# A minibinder for a Methanobrevibacter transcriptional regulator

The target is a transcriptional regulator from Methanobrevibacter.

Target sequence: MISKEEKLSLAAYVITSTYREKALTVLNENGTMIPKYIAEKCHVRSNHISKTLKELKTHDLIVCINEEAHKGRVYQITPLGCEIISLIPTIKGKTRTELNDLGEVEMK

Starting binder sequence: NEEEDEEDEEERKLLKLAIKYLIIFIIIYIKELIEELIKEEDEEEIEEIIANIEEQIDQLKVNIKLLKNM

Predicted complex (target, then binder):
């Protein structure tokens, strides 16, 4: 069971890379997917998506359903991954509010 | 009232913590981009990596400014 602080750390980890955020979002919206389709939906090159999926899997945000396969590995978001995705709009909304109060440009 | 003030303080503490984590991961990402830059010889890829580093530096400055004013 991971702490609130650890969840914030994971959310920040995902936010920092648009590749991580896009891939996790696509999996959250579309369910079980192969890397080629994830890359197409994210508009991201295949080598970037391969690295990104490994990163997300290492942090238990996604799983590979068929680890034994040589080809056609299929990925799915975990309950933790879903929880982290749900935190992202809250964090981005609050930081945008603070930036607006300072008269700063919006964050990406 | 005091209950609302305590909740607002807790929310502010959590946001500060999230911003601190963002700063940490931006620094790590910049390090990774620099490591790729050292290995890369293609001019177009070098320009792309430099642009990414510049963007991350801008994001780092924004998040530091947020912390300073919170």
């Amino acid at each position: 069971m991971i702490s609130k602080e650890e969840k914030l750390s994971l959310a920040a980890y995902v936010i920092t890379s648009t590749y991580r955020e896009k891939a996790l979002t696509v999996l959250n919206e579309n369910g079980t997917m192969i890397p080629k389709y994830i890359a197409e939906k994210c508009h991201v090159r295949s080598n970037h998506i391969s690295k990104t999926l490994k990163e997300l899997k290492t942090h238990d945000l996604i799983v590979c359903i068929n680890e034994e396969a040589h080809k056609g590995r299929v990925y799915q978001i975990t309950p933790l991954g879903c929880e982290i995705i749900s935190l992202i709009p809250t964090i981005k909304g609050k930081t945008r509010t603070e930036l607006n109060d300072l008269g700063e440009v919006e964050m990406k | 009232n005091e209950e609302e003030d305590e909740e607002d303080e807790e929310e502010r503490k959590l946001l500060k913590l999230a911003i601190k984590y963002l700063i940490i991961f931006i620094i790590i990402y910049i390090k990774e981009l620099i490591e790729e830059l050292i290995k890369e010889e293609d001019e177009e890829e070098i320009e792309e990596i430099i642009a990414n580093i510049e963007e991350q530096i801008d994001q780092l400055k924004v998040n530091i400014k947020l912390l300073k004013n919170m």

All structures and binding outcomes here are computational predictions, and none has been measured.

## Contacts along the binder's two helices

The first mutant puts asparagine in place of the binder's Leu15, and the predicted effect is negative compared with the template, meaning the best design so far. Leucine rests against target Lys94, whereas the mutant cannot be placed reliably on the target. Lysine has a long hydrocarbon stem, which a short, polar side chain probably covers poorly. The starting design remains the template.

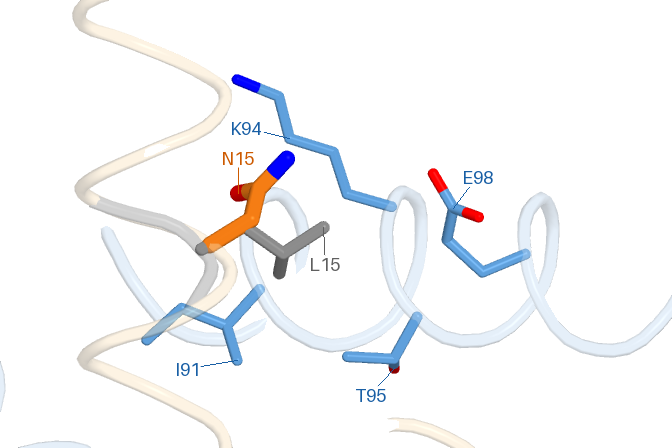
Asparagine in place of Leu15 near target Ile91, Lys94, Thr95 and Glu98, with the old side chain gray, the new one orange and target residues blue. These views use one predicted model apiece and draw its polar contacts as dashes; a bond that most other predictions lack is treated as absent in the text.

Phenylalanine in place of Leu15, together with leucine in place of Phe25, is predicted to be deleterious. In the template, Leu15 meets target Lys94 and the Phe25 ring spreads over target Ser9, Ala12, Tyr13 and Thr16. The mutant has no dependable binding arrangement. Losing that broad ring is a plausible cause, but the edits cannot be separated here, and neither is kept.

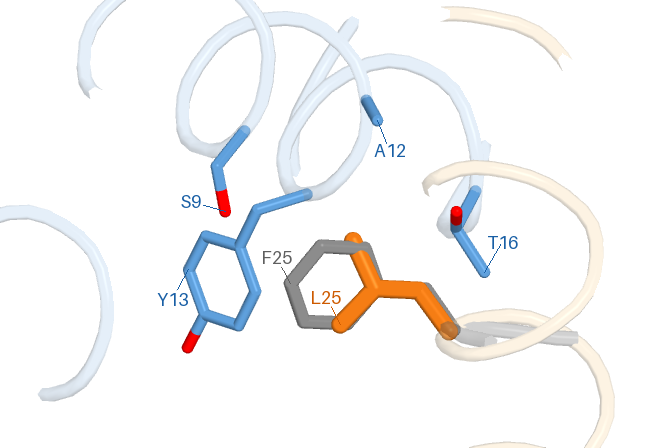
Leucine in place of Phe25, with target Ser9, Ala12, Tyr13 and Thr16.

The next mutant has aspartate in place of Leu14 and tyrosine in place of Gln59, a pair predicted to be damaging. Aspartate retains leucine's contacts with target Lys4 and Leu8 and adds a salt bridge to Lys4, while tyrosine reaches target Lys108 from a previously unengaged position. Nearby, binder Glu10 and Tyr21 gain contacts, but Tyr21 leaves target Leu8 and binder Phe25 leaves target Ser9. A charge beside Leu8 may cost more than the new contacts repay. Both edits are dropped.

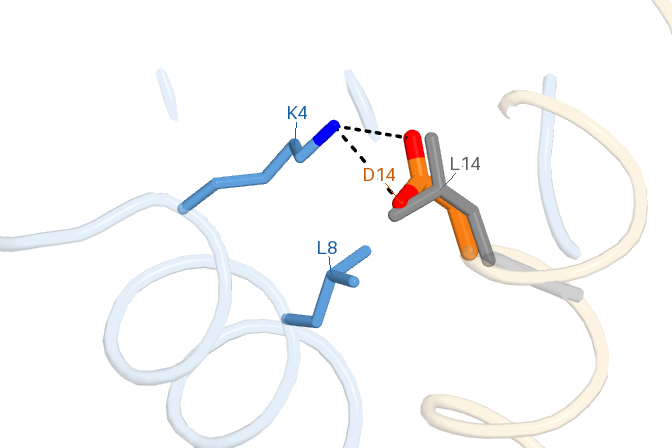
Aspartate in place of Leu14, with target Lys4 and Leu8.

With leucine in place of Ile19 and tyrosine in place of Glu48, the predicted effect is negative. Binder position 19 loses its hold on target Thr95. Position 48 trades a salt bridge with target Arg45 for packing and a hydrogen bond with target Tyr19. Either loss could be responsible, and the template stays as it is.

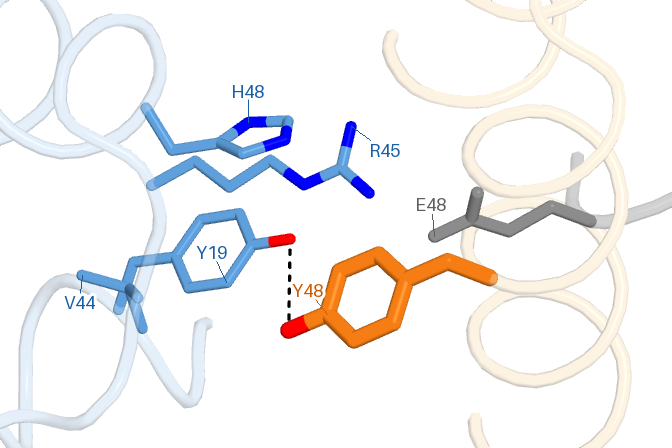
Tyrosine in place of Glu48, with target Tyr19, Val44, Arg45 and His48.

Methionine in place of Leu14 is predicted to be neutral. Both side chains lie against target Lys4 and Leu8, so a flexible hydrophobic residue of similar size apparently does the same job. The template keeps leucine.

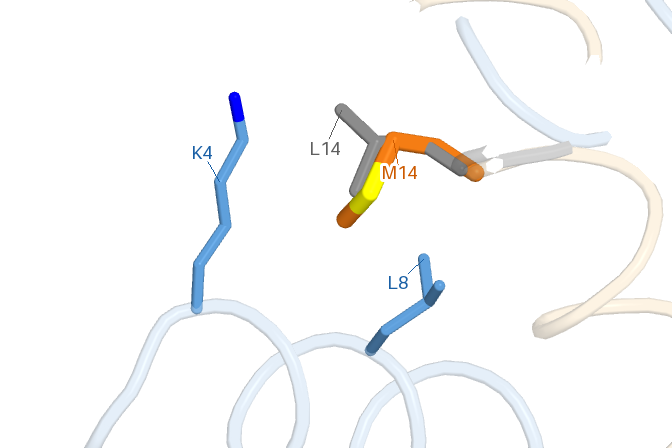
Methionine in place of Leu14, with target Lys4 and Leu8.

## Around the target's Lys94, Leu99 and Tyr19

Phenylalanine in place of Leu15, this time with isoleucine in place of Val62, is predicted to be advantageous. Where leucine reaches only target Lys94, the ring covers Lys94, Thr95 and Glu98. Isoleucine keeps valine's contact with target Leu99 and supplies one more carbon. Wider nonpolar coverage probably helps, although neither edit can take sole credit. The result also casts suspicion on the loss of Phe25 in the earlier pairing. This mutant becomes the template.

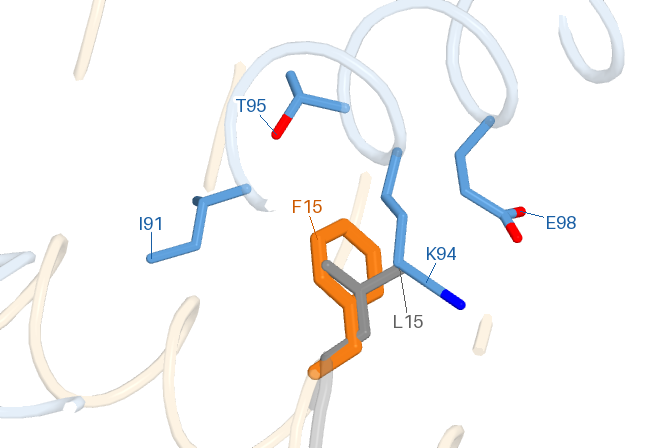
Phenylalanine in place of Leu15, with target Ile91, Lys94, Thr95 and Glu98.

For leucine in place of Asn52, the predicted effect is positive. Asparagine only grazes target Tyr19, while leucine settles against it. An aromatic ring offers a largely nonpolar surface, which likely suits a hydrocarbon better than an amide. Leu52 joins the template.

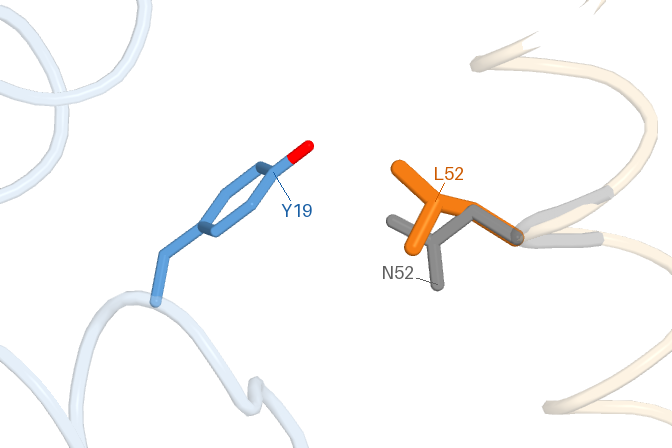
Leucine in place of Asn52, with target Tyr19.

Proline in place of Glu45, combined with leucine in place of Ile62, is predicted to be damaging. Glutamate packs against target Arg45, forms a salt bridge with it and hydrogen-bonds to target His48; proline just brushes Arg45. Position 62 still meets target Leu99. Elsewhere, binder Tyr29 loses target Ser17, binder Glu48 loses a hydrogen bond to target Tyr19, and binder Glu32 moves away from the like-charged target Glu55. The missing polar contacts seem the likelier cause, and neither edit is kept.

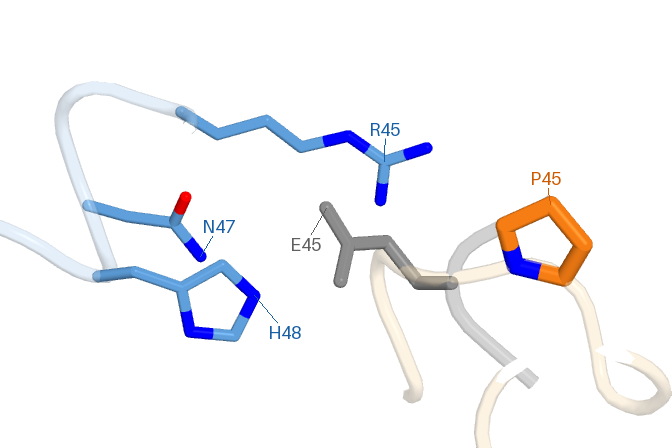
Proline in place of Glu45, with target Arg45, Asn47 and His48.

A mutant with leucine in place of Phe15 and isoleucine in place of Leu22 is predicted to be strongly deleterious. Position 15 retreats to target Lys94 alone, giving up Thr95 and Glu98. Position 22 keeps target Ala12 but exchanges Ile15 for Thr16. Binder Leu17 gains target Leu8, yet binder Phe25 loses target Ser9 and binder Tyr29 loses target Thr16 and Ser17. These scattered changes suggest that the first helix sits differently, through either edit or both. The template is unchanged.

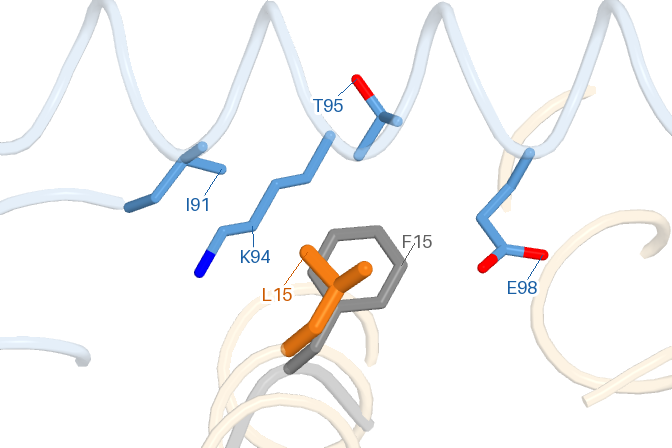
Leucine in place of Phe15, with target Ile91, Lys94, Thr95 and Glu98.

Proline in place of Gln56 has a negative predicted effect. Glutamine hydrogen-bonds to the backbone of target Thr16, while proline makes no lasting contact. Proline also lacks the backbone hydrogen that a helix needs, so it may distort the binder. New packing between binder Glu48 and target Arg45 apparently does not compensate, and Gln56 stays.

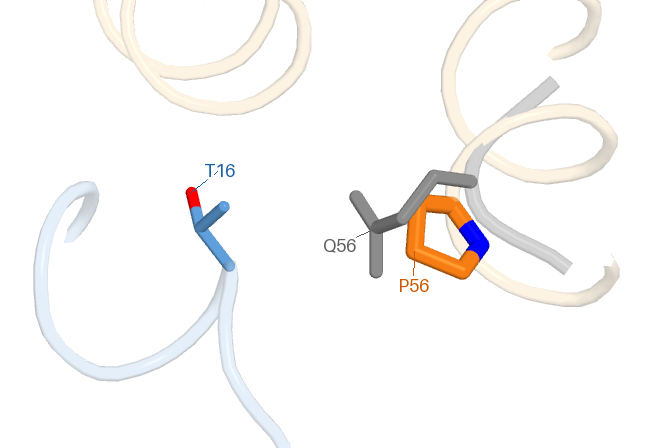
Proline in place of Gln56, with target Thr16.

## From the target's Glu5 to Tyr19

Isoleucine in place of Leu14 is predicted to be deleterious. In this template leucine contacts target Leu8, and isoleucine contacts both Leu8 and Lys4, so the contacts do not explain the result. Unlike leucine and methionine, isoleucine branches next to the backbone, which may fit this helical position less well. Leu14 is retained.

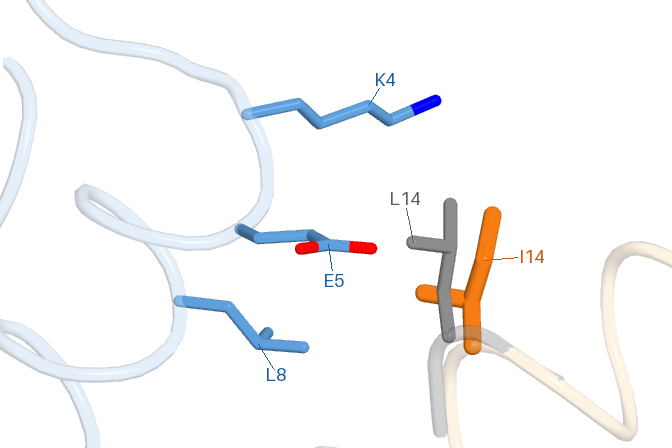
Isoleucine in place of Leu14, with target Lys4, Glu5 and Leu8.

Isoleucine in place of Leu52 is predicted to be tolerated, with no clear gain or loss. Both residues rest on target Tyr19, suggesting that hydrophobic character matters more here than exact shape. The template keeps Leu52.

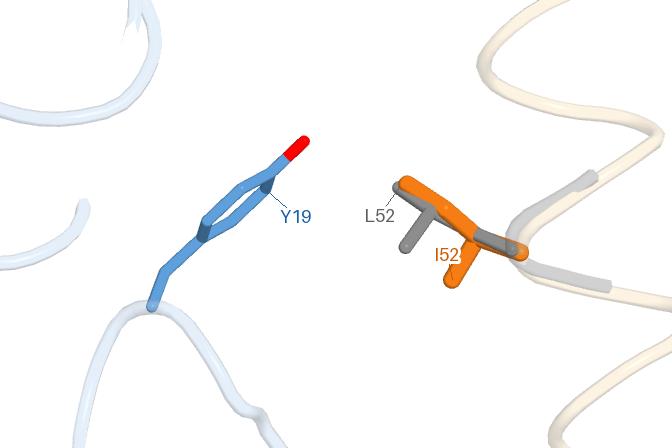
Isoleucine in place of Leu52, with target Tyr19.

Arginine in place of Lys13 is predicted to be beneficial. Lysine has no consistent partner, whereas arginine forms a salt bridge with target Glu5. The charge is the same, so the gain probably comes from arginine's longer reach and its flat guanidinium group, which pairs well with a carboxylate. Arg13 is carried forward.

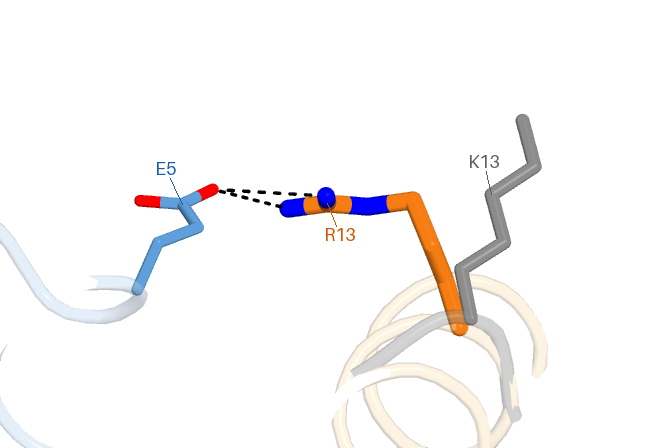
Arginine in place of Lys13, with target Glu5.

With leucine in place of Tyr29, the predicted effect is negative. Tyrosine spans target Thr16 and Ser17, but leucine reaches only Thr16. On the second helix, binder Glu44 loses its packing and salt bridge with target Arg45, and binder Glu48 loses its hydrogen bond to target Tyr19. The ring may therefore help position this whole end of the binder, and it stays in the template.

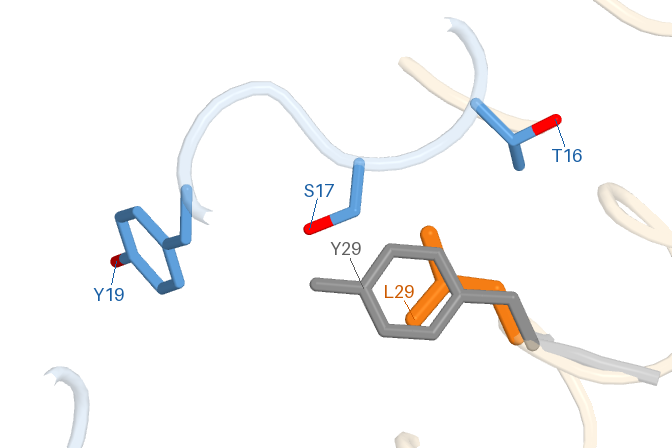
Leucine in place of Tyr29, with target Thr16, Ser17 and Tyr19.

Valine in place of Ala18, alongside phenylalanine in place of Tyr21, is predicted to be advantageous. Alanine hardly reaches target Leu8, Ala12 and Ile91, while valine presses against Leu8 and Ile91. Phenylalanine preserves tyrosine's contacts with target Leu8 and Ser9 without the hydroxyl, and binder Leu14 gains contact with target Glu5. Filling a hydrophobic gap is a reasonable explanation, though removing the hydroxyl could also contribute. Both edits enter the template.

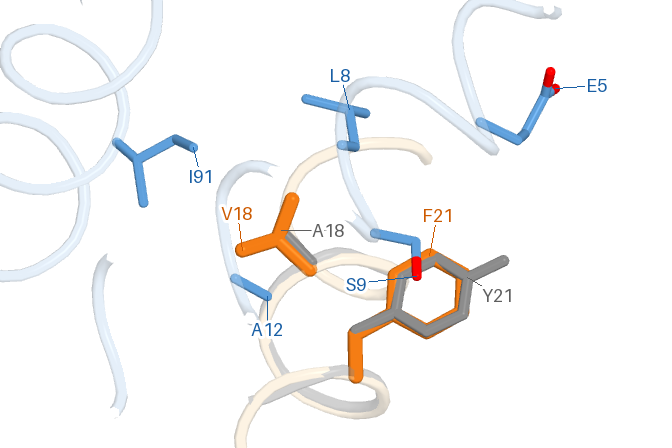
Valine in place of Ala18 and phenylalanine in place of Tyr21, with target Glu5, Leu8, Ser9, Ala12 and Ile91.

## The binder's ends and flanks

Tyrosine in place of Glu55 with histidine in place of Asn69 is predicted to be neutral. Neither residue at binder position 55 engages the target steadily, and histidine leans on target Leu102 as asparagine does. Neither edit is adopted.

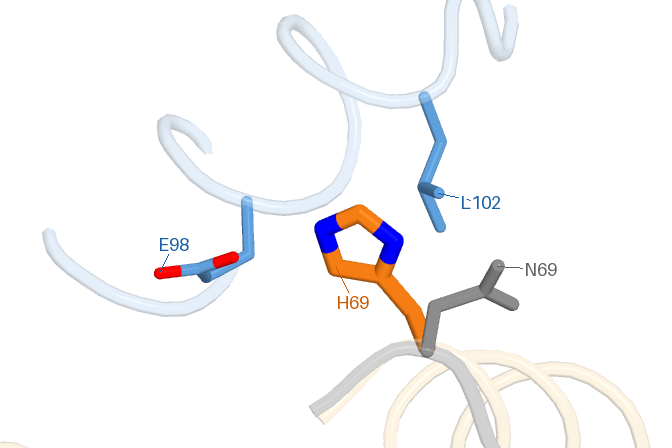
Histidine in place of Asn69, with target Glu98 and Leu102.

Lysine in place of Glu9 is predicted to be tolerated, leaving the design about level with the template. Neither side chain holds a target contact, which probably explains why reversing the charge matters so little. Glu9 remains.

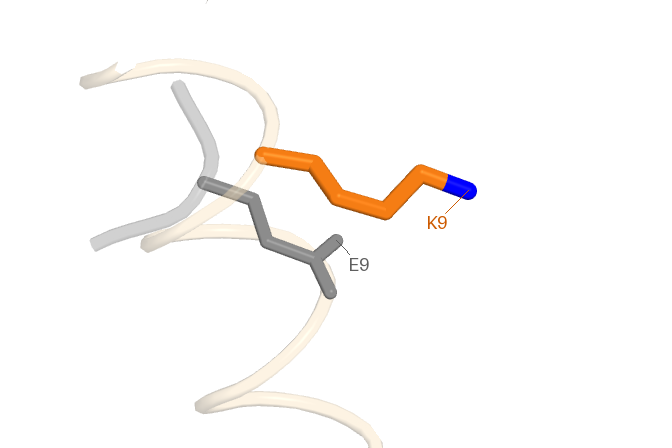
Lysine in place of Glu9, with no target residue close enough to be drawn.

On its own, histidine in place of Asn69 is predicted to be neutral. The contact with target Leu102 again persists, so the earlier pair is unlikely to have concealed opposing effects. The template keeps asparagine.

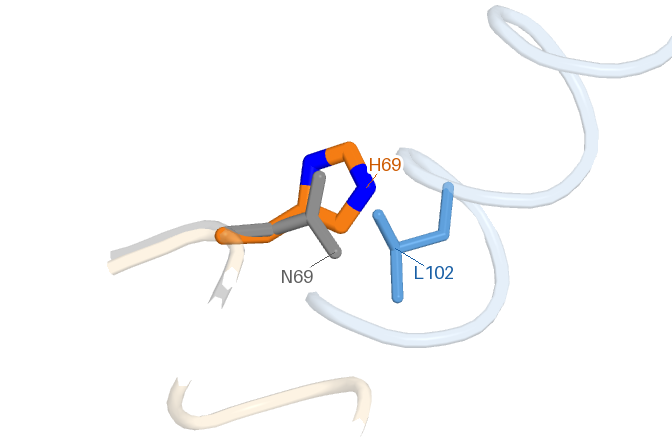
Histidine in place of Asn69, with target Leu102.

## What this target wants from a binder

The best design carries Arg13, Phe15, Val18, Phe21, Leu52 and Ile62. It is predicted to bind far better than the starting design, and its interface is modelled with confidence.

Final binder sequence: NEEEDEEDEEERRLFKLVIKFLIIFIIIYIKELIEELIKEEDEEEIEEIIALIEEQIDQLKINIKLLKNM

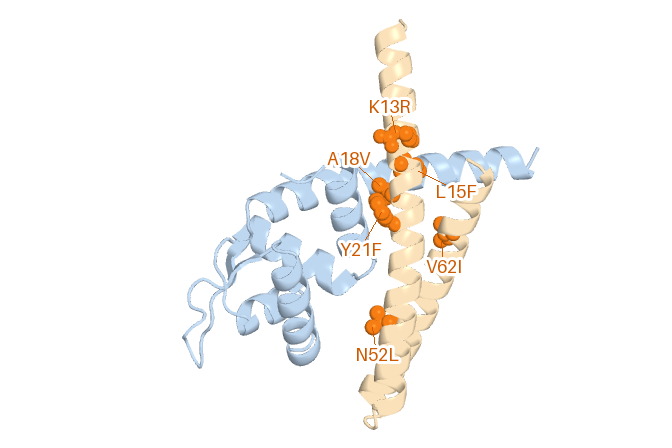
The final complex, with the target pale blue, the binder pale orange and side chains that differ from the start as orange spheres.

The predictions favor a broad hydrophobic face on the binder's first helix. Leucine or methionine at 14, valine at 18 and phenylalanine at 21 surround target Leu8, and binder Leu22 covers target Ala12 and Ile15. Aromatic rings suit position 15, over target Lys94, Thr95 and Glu98, and positions 25 and 29, along the target's stretch from Ser9 to Ser17. On the second helix, leucine or isoleucine at 52 suits target Tyr19, while binder Ile62 and Leu66 cover target Leu99. Of these, the choices at 15, 18, 21, 22, 25 and 62 rest partly or wholly on paired edits, and Leu66 is untested.

Around that face, the predictions favor arginine at 13 for target Glu5, glutamates at 44, 45 and 48 near target Arg45, and glutamine at 56 for the backbone of target Thr16. Binder positions 9, 55 and 69 appear permissive. The models argue against shrinking the rings at 15, 25 and 29, placing short polar residues at 14 or 15, using isoleucine at 14, or replacing the second helix's polar contacts with proline.